# A nanobody interface on a MoaD/ThiS family protein

## The starting complex

The starting design was a 112-residue nanobody (VHH) seated against a helix of a MoaD/ThiS family protein from Ignisphaera aggregans. All structures and outcomes described here were predicted by computation, and none was measured.

Target sequence: MSSYRVSIIVKLTFLGHLKDIIGVKFLDIQISSKVKLGEFLRLALGMYPSLNRLLNNEGHITGEEVLVLINGIDINVFEDPYSELYIENSDEITFIPITHGGLTLLLG

Starting nanobody: EVQLVESGGGLVQAGGSLRLSCVASGISLSGNVLAWYRQPPGNERDWVATILGDIIQYADSVKGRFTVSRDNAKNTLYLQMNSLEPEDTATYYCWDVDYNIWGQGTLVTVSS

Modelled complex:
Amino acid sequence: MSSYRVSIIVKLTFLGHLKDIIGVKFLDIQISSKVKLGEFLRLALGMYPSLNRLLNNEGHITGEEVLVLINGIDINVFEDPYSELYIENSDEITFIPITHGGLTLLLG
Amino acid sequence: EVQLVESGGGLVQAGGSLRLSCVASGISLSGNVLAWYRQPPGNERDWVATILGDIIQYADSVKGRFTVSRDNAKNTLYLQMNSLEPEDTATYYCWDVDYNIWGQGTLVTVSS
Repeated sequence: MSSYRVSIIVKLTFLGHLKDIIGVKFLDIQISSKVKLGEFLRLALGMYPSLNRLLNNEGHITGEEVLVLINGIDINVFEDPYSELYIENSDEITFIPITHGGLTLLLG
Repeated sequence: EVQLVESGGGLVQAGGSLRLSCVASGISLSGNVLAWYRQPPGNERDWVATILGDIIQYADSVKGRFTVSRDNAKNTLYLQMNSLEPEDTATYYCWDVDYNIWGQGTLVTVSS
């Protein structure tokens, strides 16, 4: 199996109070191979454990109070985004809190 | 019961090598995201490396010196550490990200 040396750099952005939950506003994550969104988020969890505040162990968003955009497109427009979408170089993934008031119970 | 147990730590002179093992029981490591972390004395836990299948990522501070590998038949994750420096002194932990299980750690001390 020949693997190309692929350098895929993905920028994660955490808006609103999510930056306080994660501890940073931005993460730049470099991976060596093209992977599906779910695999990418699982790898990111391995590099940044604080992401478990937003992601379950399969790399999926927990709860319904966070919107995930890839290059501006809501992943929920896809039927199975975590297994169907591939992460490409220069992708930007934005995590946006959905304002609902009193959302602390969903984090707990 | 699900457990990860690290071993292979010890005292080594700068420039030396050690190989750490992380043996899993109660779960299979195959297909999981696995990571090595280290906690230097008096400091927070630092990321060392992450592996998913054939994809391996290393922290800049260890690239070229440390190598992660996995033996699925032995359900074991390895960390080969070469060209050790005193700054590598830390307790090393393995982490199964998918199950969110940490080992208890193994101490590595690198003397100058």

Residues are numbered sequentially along each chain, not by an antibody scheme, and all mutations are in the nanobody.

Gly31 and Val33 of CDR1 and Asp98 of CDR3 surrounded target Arg42. Trp95 and Val97 of CDR3, with framework residues Tyr37 and Trp47, covered the target from Leu45 to Pro49. In CDR2, Thr50 and Leu52 met the helix, while Gln57 reached a neighbouring target strand.

## CDR3 and CDR1 on the helix

The first variant combined p.Val97Glu and p.Asp98Glu. Val97 had rested on target Leu45 and Gly46, while Asp98 had formed a salt bridge with target Arg42 and a backbone hydrogen bond to target Asn57. The variant was a far poorer predicted binder than the starting design, with no reliable pose. A charge on that nonpolar patch may have been costly, though the mutations were not separated.

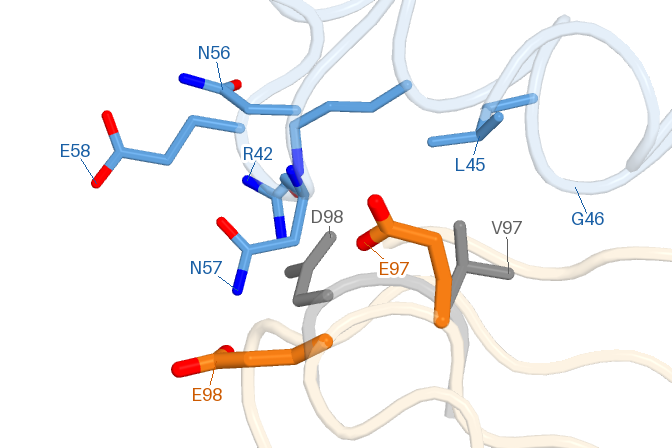
Mutations p.Val97Glu and p.Asp98Glu near target Arg42, Leu45, Gly46 and Asn57, with old side chains gray, new ones orange and target residues blue. Each close-up shows one of several predicted models, with close polar atoms joined by dashes; the description keeps to bonds found in a majority of the models.

Next, p.Val33Asp and p.Trp95Phe replaced a valine lying against target Arg42 and a tryptophan spanning target Leu45, Gly46 and Pro49. Together they were predicted to weaken binding greatly, and the nanobody could not be placed with confidence. Either the smaller ring or the loss of nonpolar contact at position 33 could have been responsible.

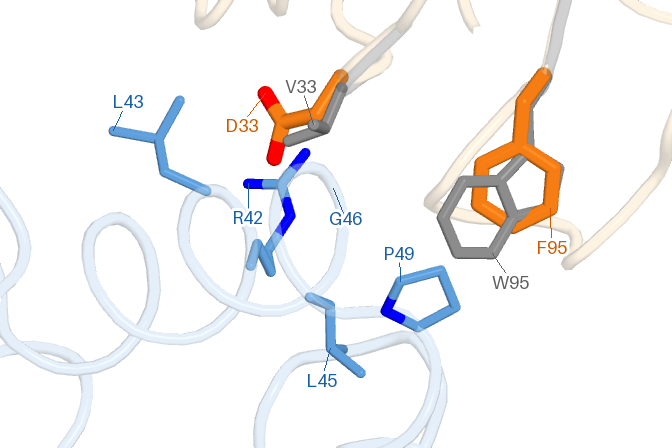
Mutations p.Val33Asp and p.Trp95Phe, overlaid on the earlier pose, near target Arg42, Gly46 and Pro49.

On its own, p.Val97Ile enlarged the side chain over target Leu45 and Gly46. The result was a much poorer predicted binder without a dependable pose. Glycine lets a partner approach the helix closely, so there may have been no room for an extra carbon.

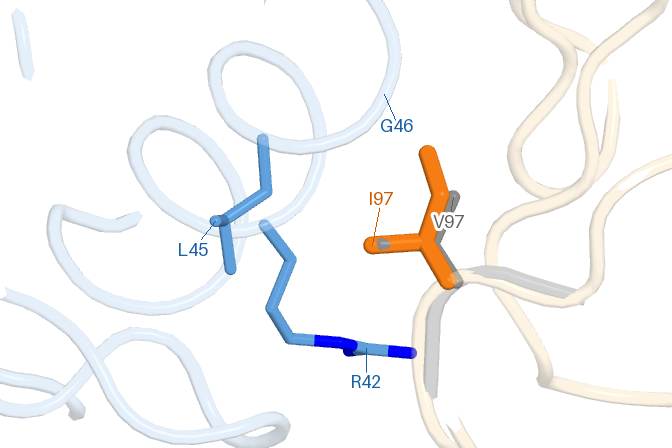
Mutation p.Val97Ile, overlaid on the earlier pose, beside target Leu45 and Gly46.

## Around target Arg42 and Leu43

The pair p.Ile56Thr and p.Asp98Gln altered a residue that only grazed target Ser32 and the salt-bridge partner of target Arg42. This variant was a better predicted binder and became the current lead. Thr56 remained marginal, Gln98 hydrogen-bonded to Arg42 and kept the backbone bond to target Asn57, and nanobody Thr50 lost its bond to target Gly46. These contacts did not explain the gain.

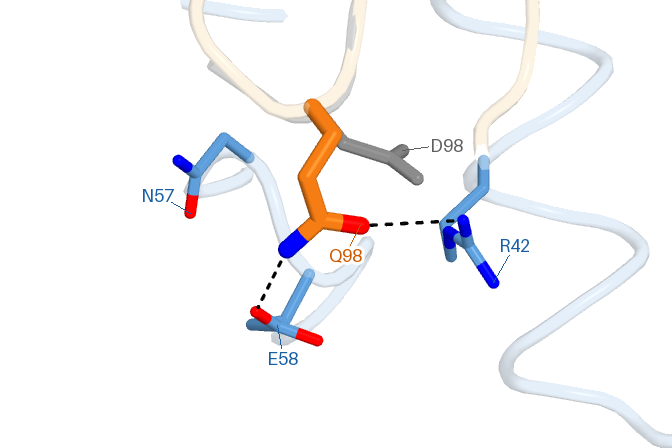
Mutation p.Asp98Gln beside target Arg42 and Asn57.

Mutations p.Ser30Arg and p.Ile55Leu followed. Ser30 had no consistent target contact, and Ile55 only brushed target Ile31, Ser32, Ser33, Val35 and Leu43. The pair was predicted to weaken binding relative to the current lead. Leu55 settled on target Val35 and Arg30 found no stable partner, leaving the cause unclear.

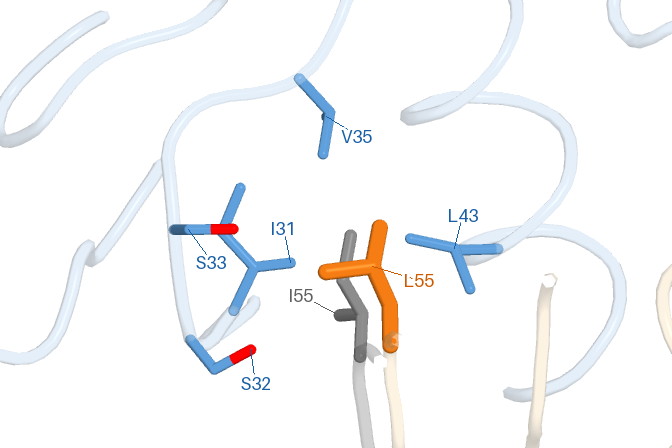
Mutation p.Ile55Leu near target Ser32, Val35 and Leu43.

Another variant carried p.Val33Leu, at a residue now touching both target Arg42 and Leu43, and p.Ile55Val, at the loosely engaged CDR2 site. It was a far poorer predicted binder and gave no trustworthy pose. Leucine may have crowded the helix, or valine may have fallen short of it.

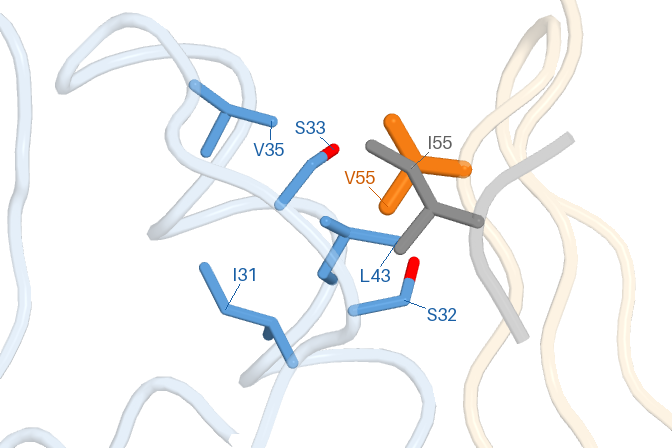
Mutation p.Ile55Val near target Ser32, Val35 and Leu43.

The same Val33 contact was changed by p.Val33Ile, together with p.Ala35His at a residue just reaching target Gly46. Binding was predicted to weaken sharply, and no convincing complex emerged. Both replacements added bulk, suggesting limited space against the helix.

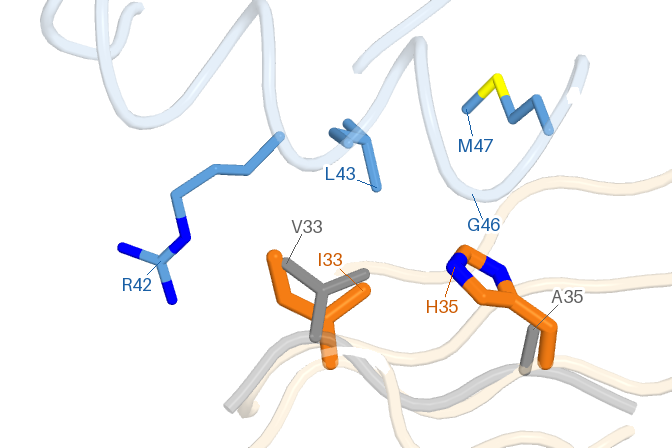
Mutations p.Val33Ile and p.Ala35His near target Arg42, Leu43 and Gly46.

In CDR2, p.Leu52Ala shortened a side chain lying on target Glu39 and Leu43, and p.Thr56Pro replaced one at the fringe of target Ser32. This was a much poorer predicted binder, with an uncertain placement. Alanine probably gave up useful packing, but proline could also have distorted the loop.

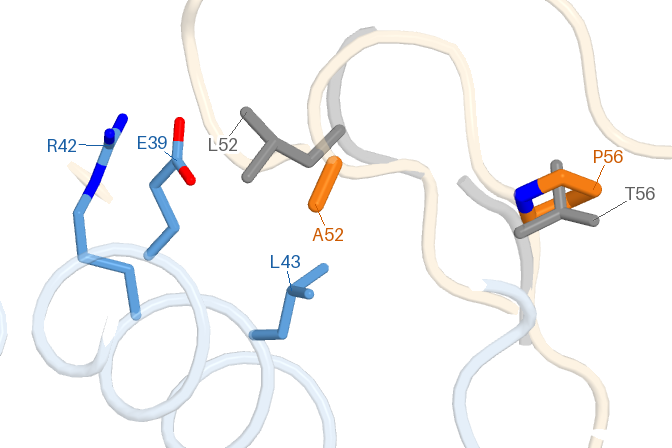
Mutations p.Leu52Ala and p.Thr56Pro, overlaid on the earlier pose, with target Glu39, Arg42 and Leu43.

## CDR2 at the strand edge

Nanobody Gln57 hydrogen-bonded to the backbone of target Gln30 and leaned on target Ile31. Changing it alone, by p.Gln57Phe, was predicted to weaken binding severely and left no reliable pose. A bulky ring unable to form such hydrogen bonds probably suited this exposed backbone poorly.

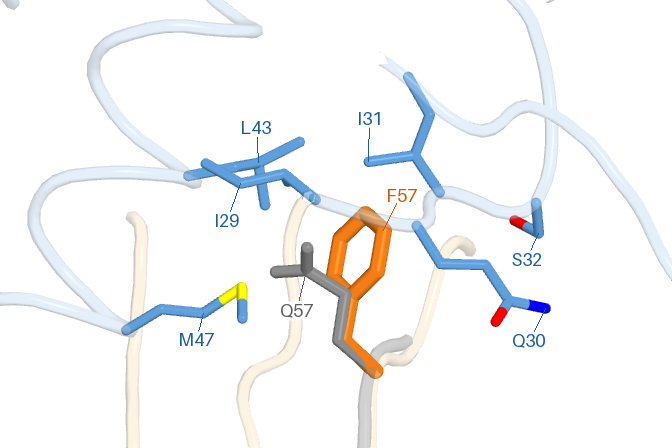
Mutation p.Gln57Phe, overlaid on the earlier pose, near target Gln30, Ile31 and Ser32.

At the same Gln30 and Ile31 contact, p.Gln57Glu exchanged the amide for a carboxylate. The variant was a better predicted binder and took over as the current lead. Glu57 hydrogen-bonded to both the backbone and side chain of target Ser32 and lay against Ile31, Ser32 and Met47, while nanobody Leu52 gained contact with target Arg42. A carboxylate can accept bonds from a backbone NH and a hydroxyl at once, which likely anchored the loop.

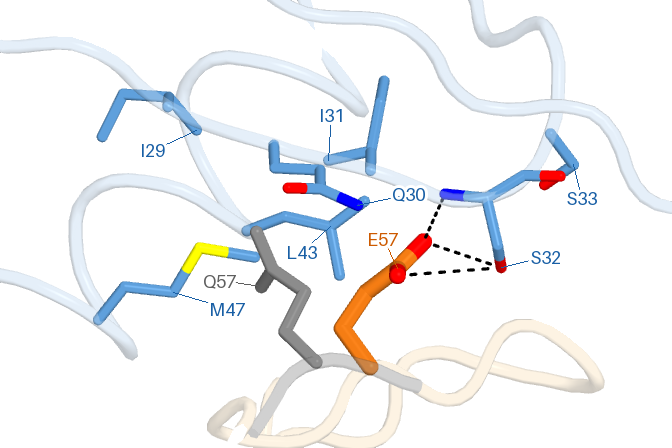
Mutation p.Gln57Glu among target Gln30, Ile31, Ser32 and Met47.

Then p.Ile55Phe and p.Glu57Ser changed a residue by now resting on target Leu43 and the glutamate bonded to target Ser32. A far poorer predicted binder resulted, lacking a credible pose. Serine was probably too short to preserve those bonds, and phenylalanine may have been too large.

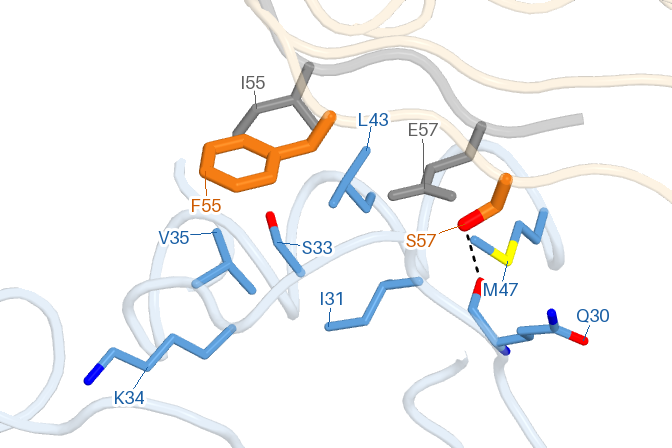
Mutations p.Ile55Phe and p.Glu57Ser near target Ile31, Val35, Leu43 and Met47.

## The helix face and its flanking loops

Mutations p.Thr50Met and p.Gln98Leu replaced a threonine touching target Leu43 and a glutamine bonded to target Arg42 and Asn57. They were predicted to weaken binding. Met50 spread over target Leu43, Gly46 and Met47, and Leu98 held Asn57 but not Arg42. Nanobody Tyr37 and Ile55 lost their packing on target Gly46 and Leu43, respectively, so methionine may have gained contact at its neighbours' expense.

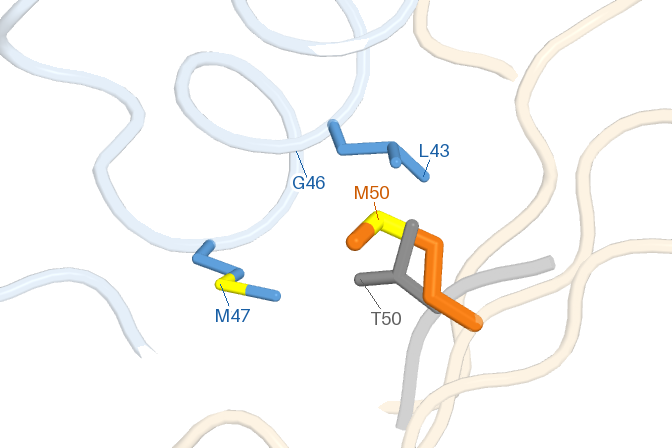
Mutation p.Thr50Met against target Leu43, Gly46 and Met47.

In CDR1, p.Asn32Trp and p.Val33Glu changed residues that respectively skimmed and pressed on target Arg42. The variant was a far poorer predicted binder, and its position was unresolved. Any attraction between glutamate and arginine apparently could not offset the added bulk or lost valine packing.

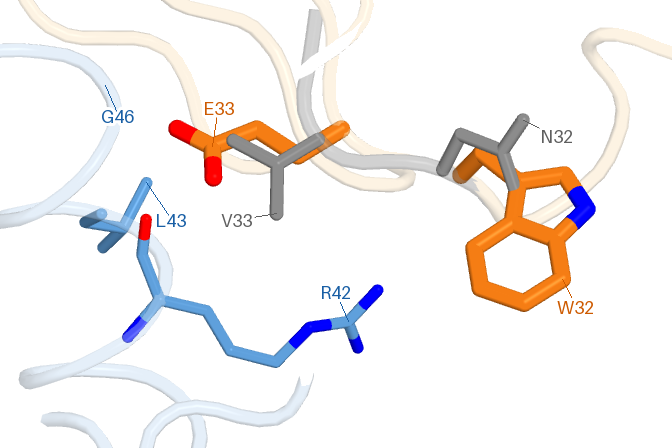
Mutations p.Asn32Trp and p.Val33Glu, overlaid on the earlier pose, near target Arg42 and Leu43.

The combination of p.Ile55Leu and p.Gln98Asp revisited the isoleucine on target Leu43 and the glutamine bonded to target Arg42 and Asn57. It was predicted to strengthen binding and became the current lead. Leu55 bridged target Val35, Glu39 and Leu43, and Asp98 restored the Arg42 salt bridge while touching Asn57, although nanobody Tyr37 lost its packing on target Gly46. Both new interactions plausibly helped. Each residue had also appeared in a less favoured design, however, so their value may have depended on neighbours such as nanobody Glu57.

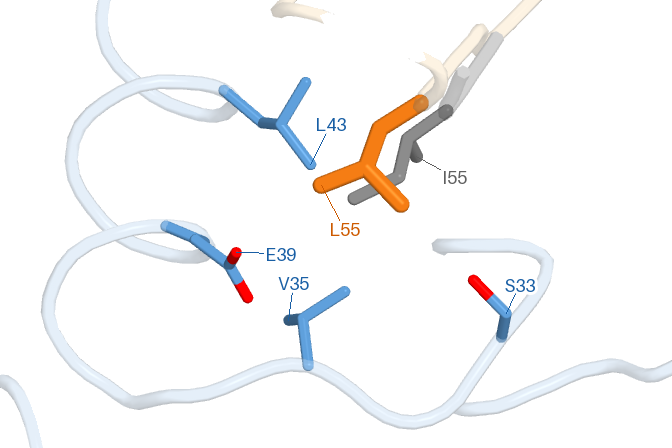
Mutation p.Ile55Leu beside target Val35, Glu39 and Leu43.

With p.Val33Thr and p.Asp98Asn, a packing contact and the salt bridge to target Arg42 were changed together. Predicted binding was essentially unchanged, and the current lead was kept. Thr33 hydrogen-bonded to Arg42, Asn98 engaged only target Asn57, and nanobody Val97 lost contact with target Gly46. Threonine has valine's shape, and its new bond may have compensated for the missing salt bridge.

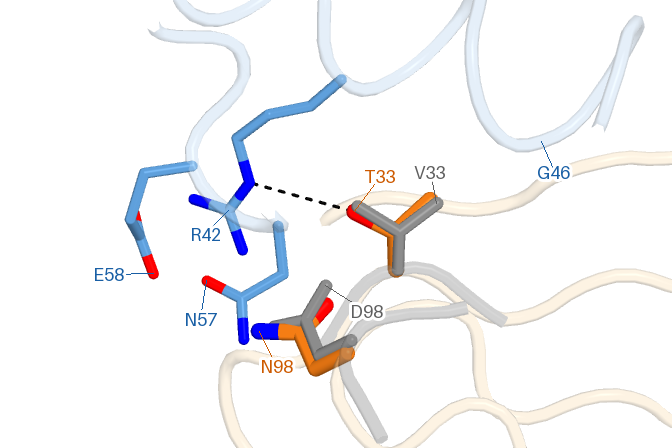
Mutations p.Val33Thr and p.Asp98Asn near target Arg42, Gly46 and Asn57.

Mutation p.Thr56Asn altered a residue with only glancing contact to target Ser32. The variant was a comparable predicted binder and was not carried forward. Asn56 was equally peripheral, which probably explained the tolerance.

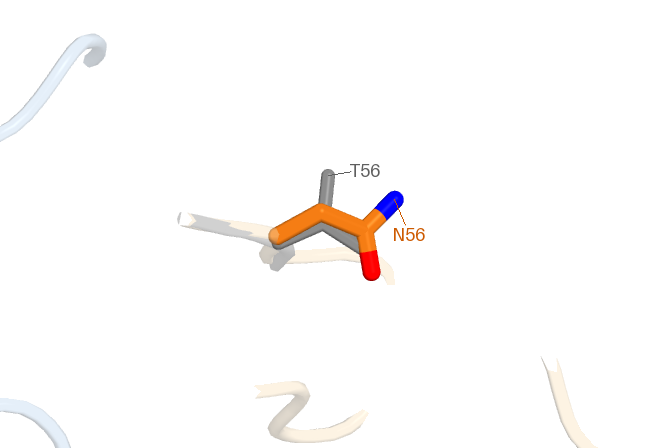
Mutation p.Thr56Asn, with no target residue close enough to be drawn.

Nanobody Leu52, lying across target Glu39, Arg42 and Leu43, was replaced through p.Leu52Arg. This was predicted to weaken binding greatly, with no dependable pose. Although arginine might have paired with Glu39, it probably disrupted nonpolar packing and brought a like charge close to Arg42.

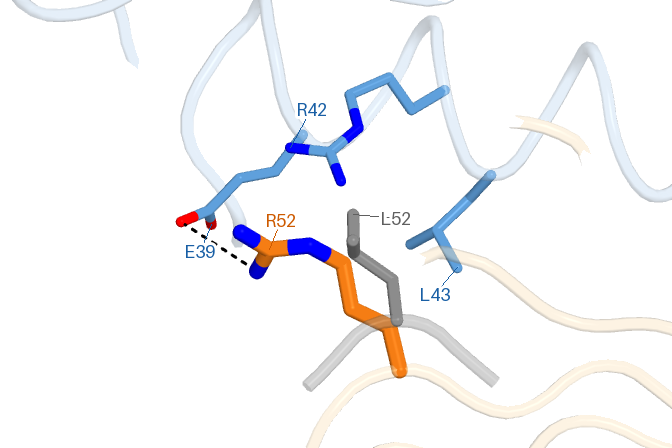
Mutation p.Leu52Arg near target Glu39, Arg42 and Leu43.

## The complete interface

The best design carried p.Ile55Leu, p.Ile56Thr and p.Gln57Glu, with position 98 back at aspartate. It was a far better predicted binder than the starting design, and its interface was modelled with confidence.

Final nanobody: EVQLVESGGGLVQAGGSLRLSCVASGISLSGNVLAWYRQPPGNERDWVATILGDLTEYADSVKGRFTVSRDNAKNTLYLQMNSLEPEDTATYYCWDVDYNIWGQGTLVTVSS

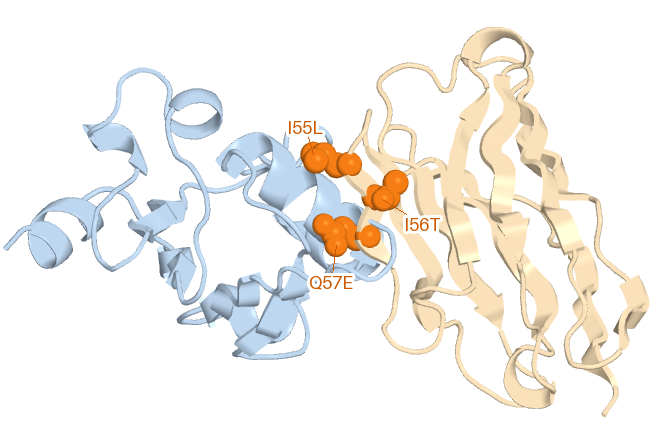
The final complex, with the target pale blue, the nanobody pale orange and side chains that differ from the start as orange spheres.

The predictions favoured close, mostly nonpolar packing along the target helix. Nanobody Leu52 and Leu55 covered target Glu39 and Leu43, and compact Val97 sat with Trp95 over target Leu45, Gly46 and Pro49. Nanobody Tyr37 and Thr50 bonded to the helix backbone, and Trp47 covered target Met47.

At the edges, the predictions favoured polar anchors. Glutamate at nanobody position 57, paired with target Ser32, was the only gain traced to a single mutation. Target Arg42 was held by the backbone of nanobody Gly31, a valine-sized side chain at position 33 and a polar partner, which was Asp98 in the best design. Position 56 accepted either threonine or asparagine.

The clearest changes to avoid were extra bulk at nanobody position 97, an aromatic ring at 57 and a positive charge at 52. Larger or acidic residues at 33 and added bulk at 35 or 50 were also disfavoured, although only in paired mutations.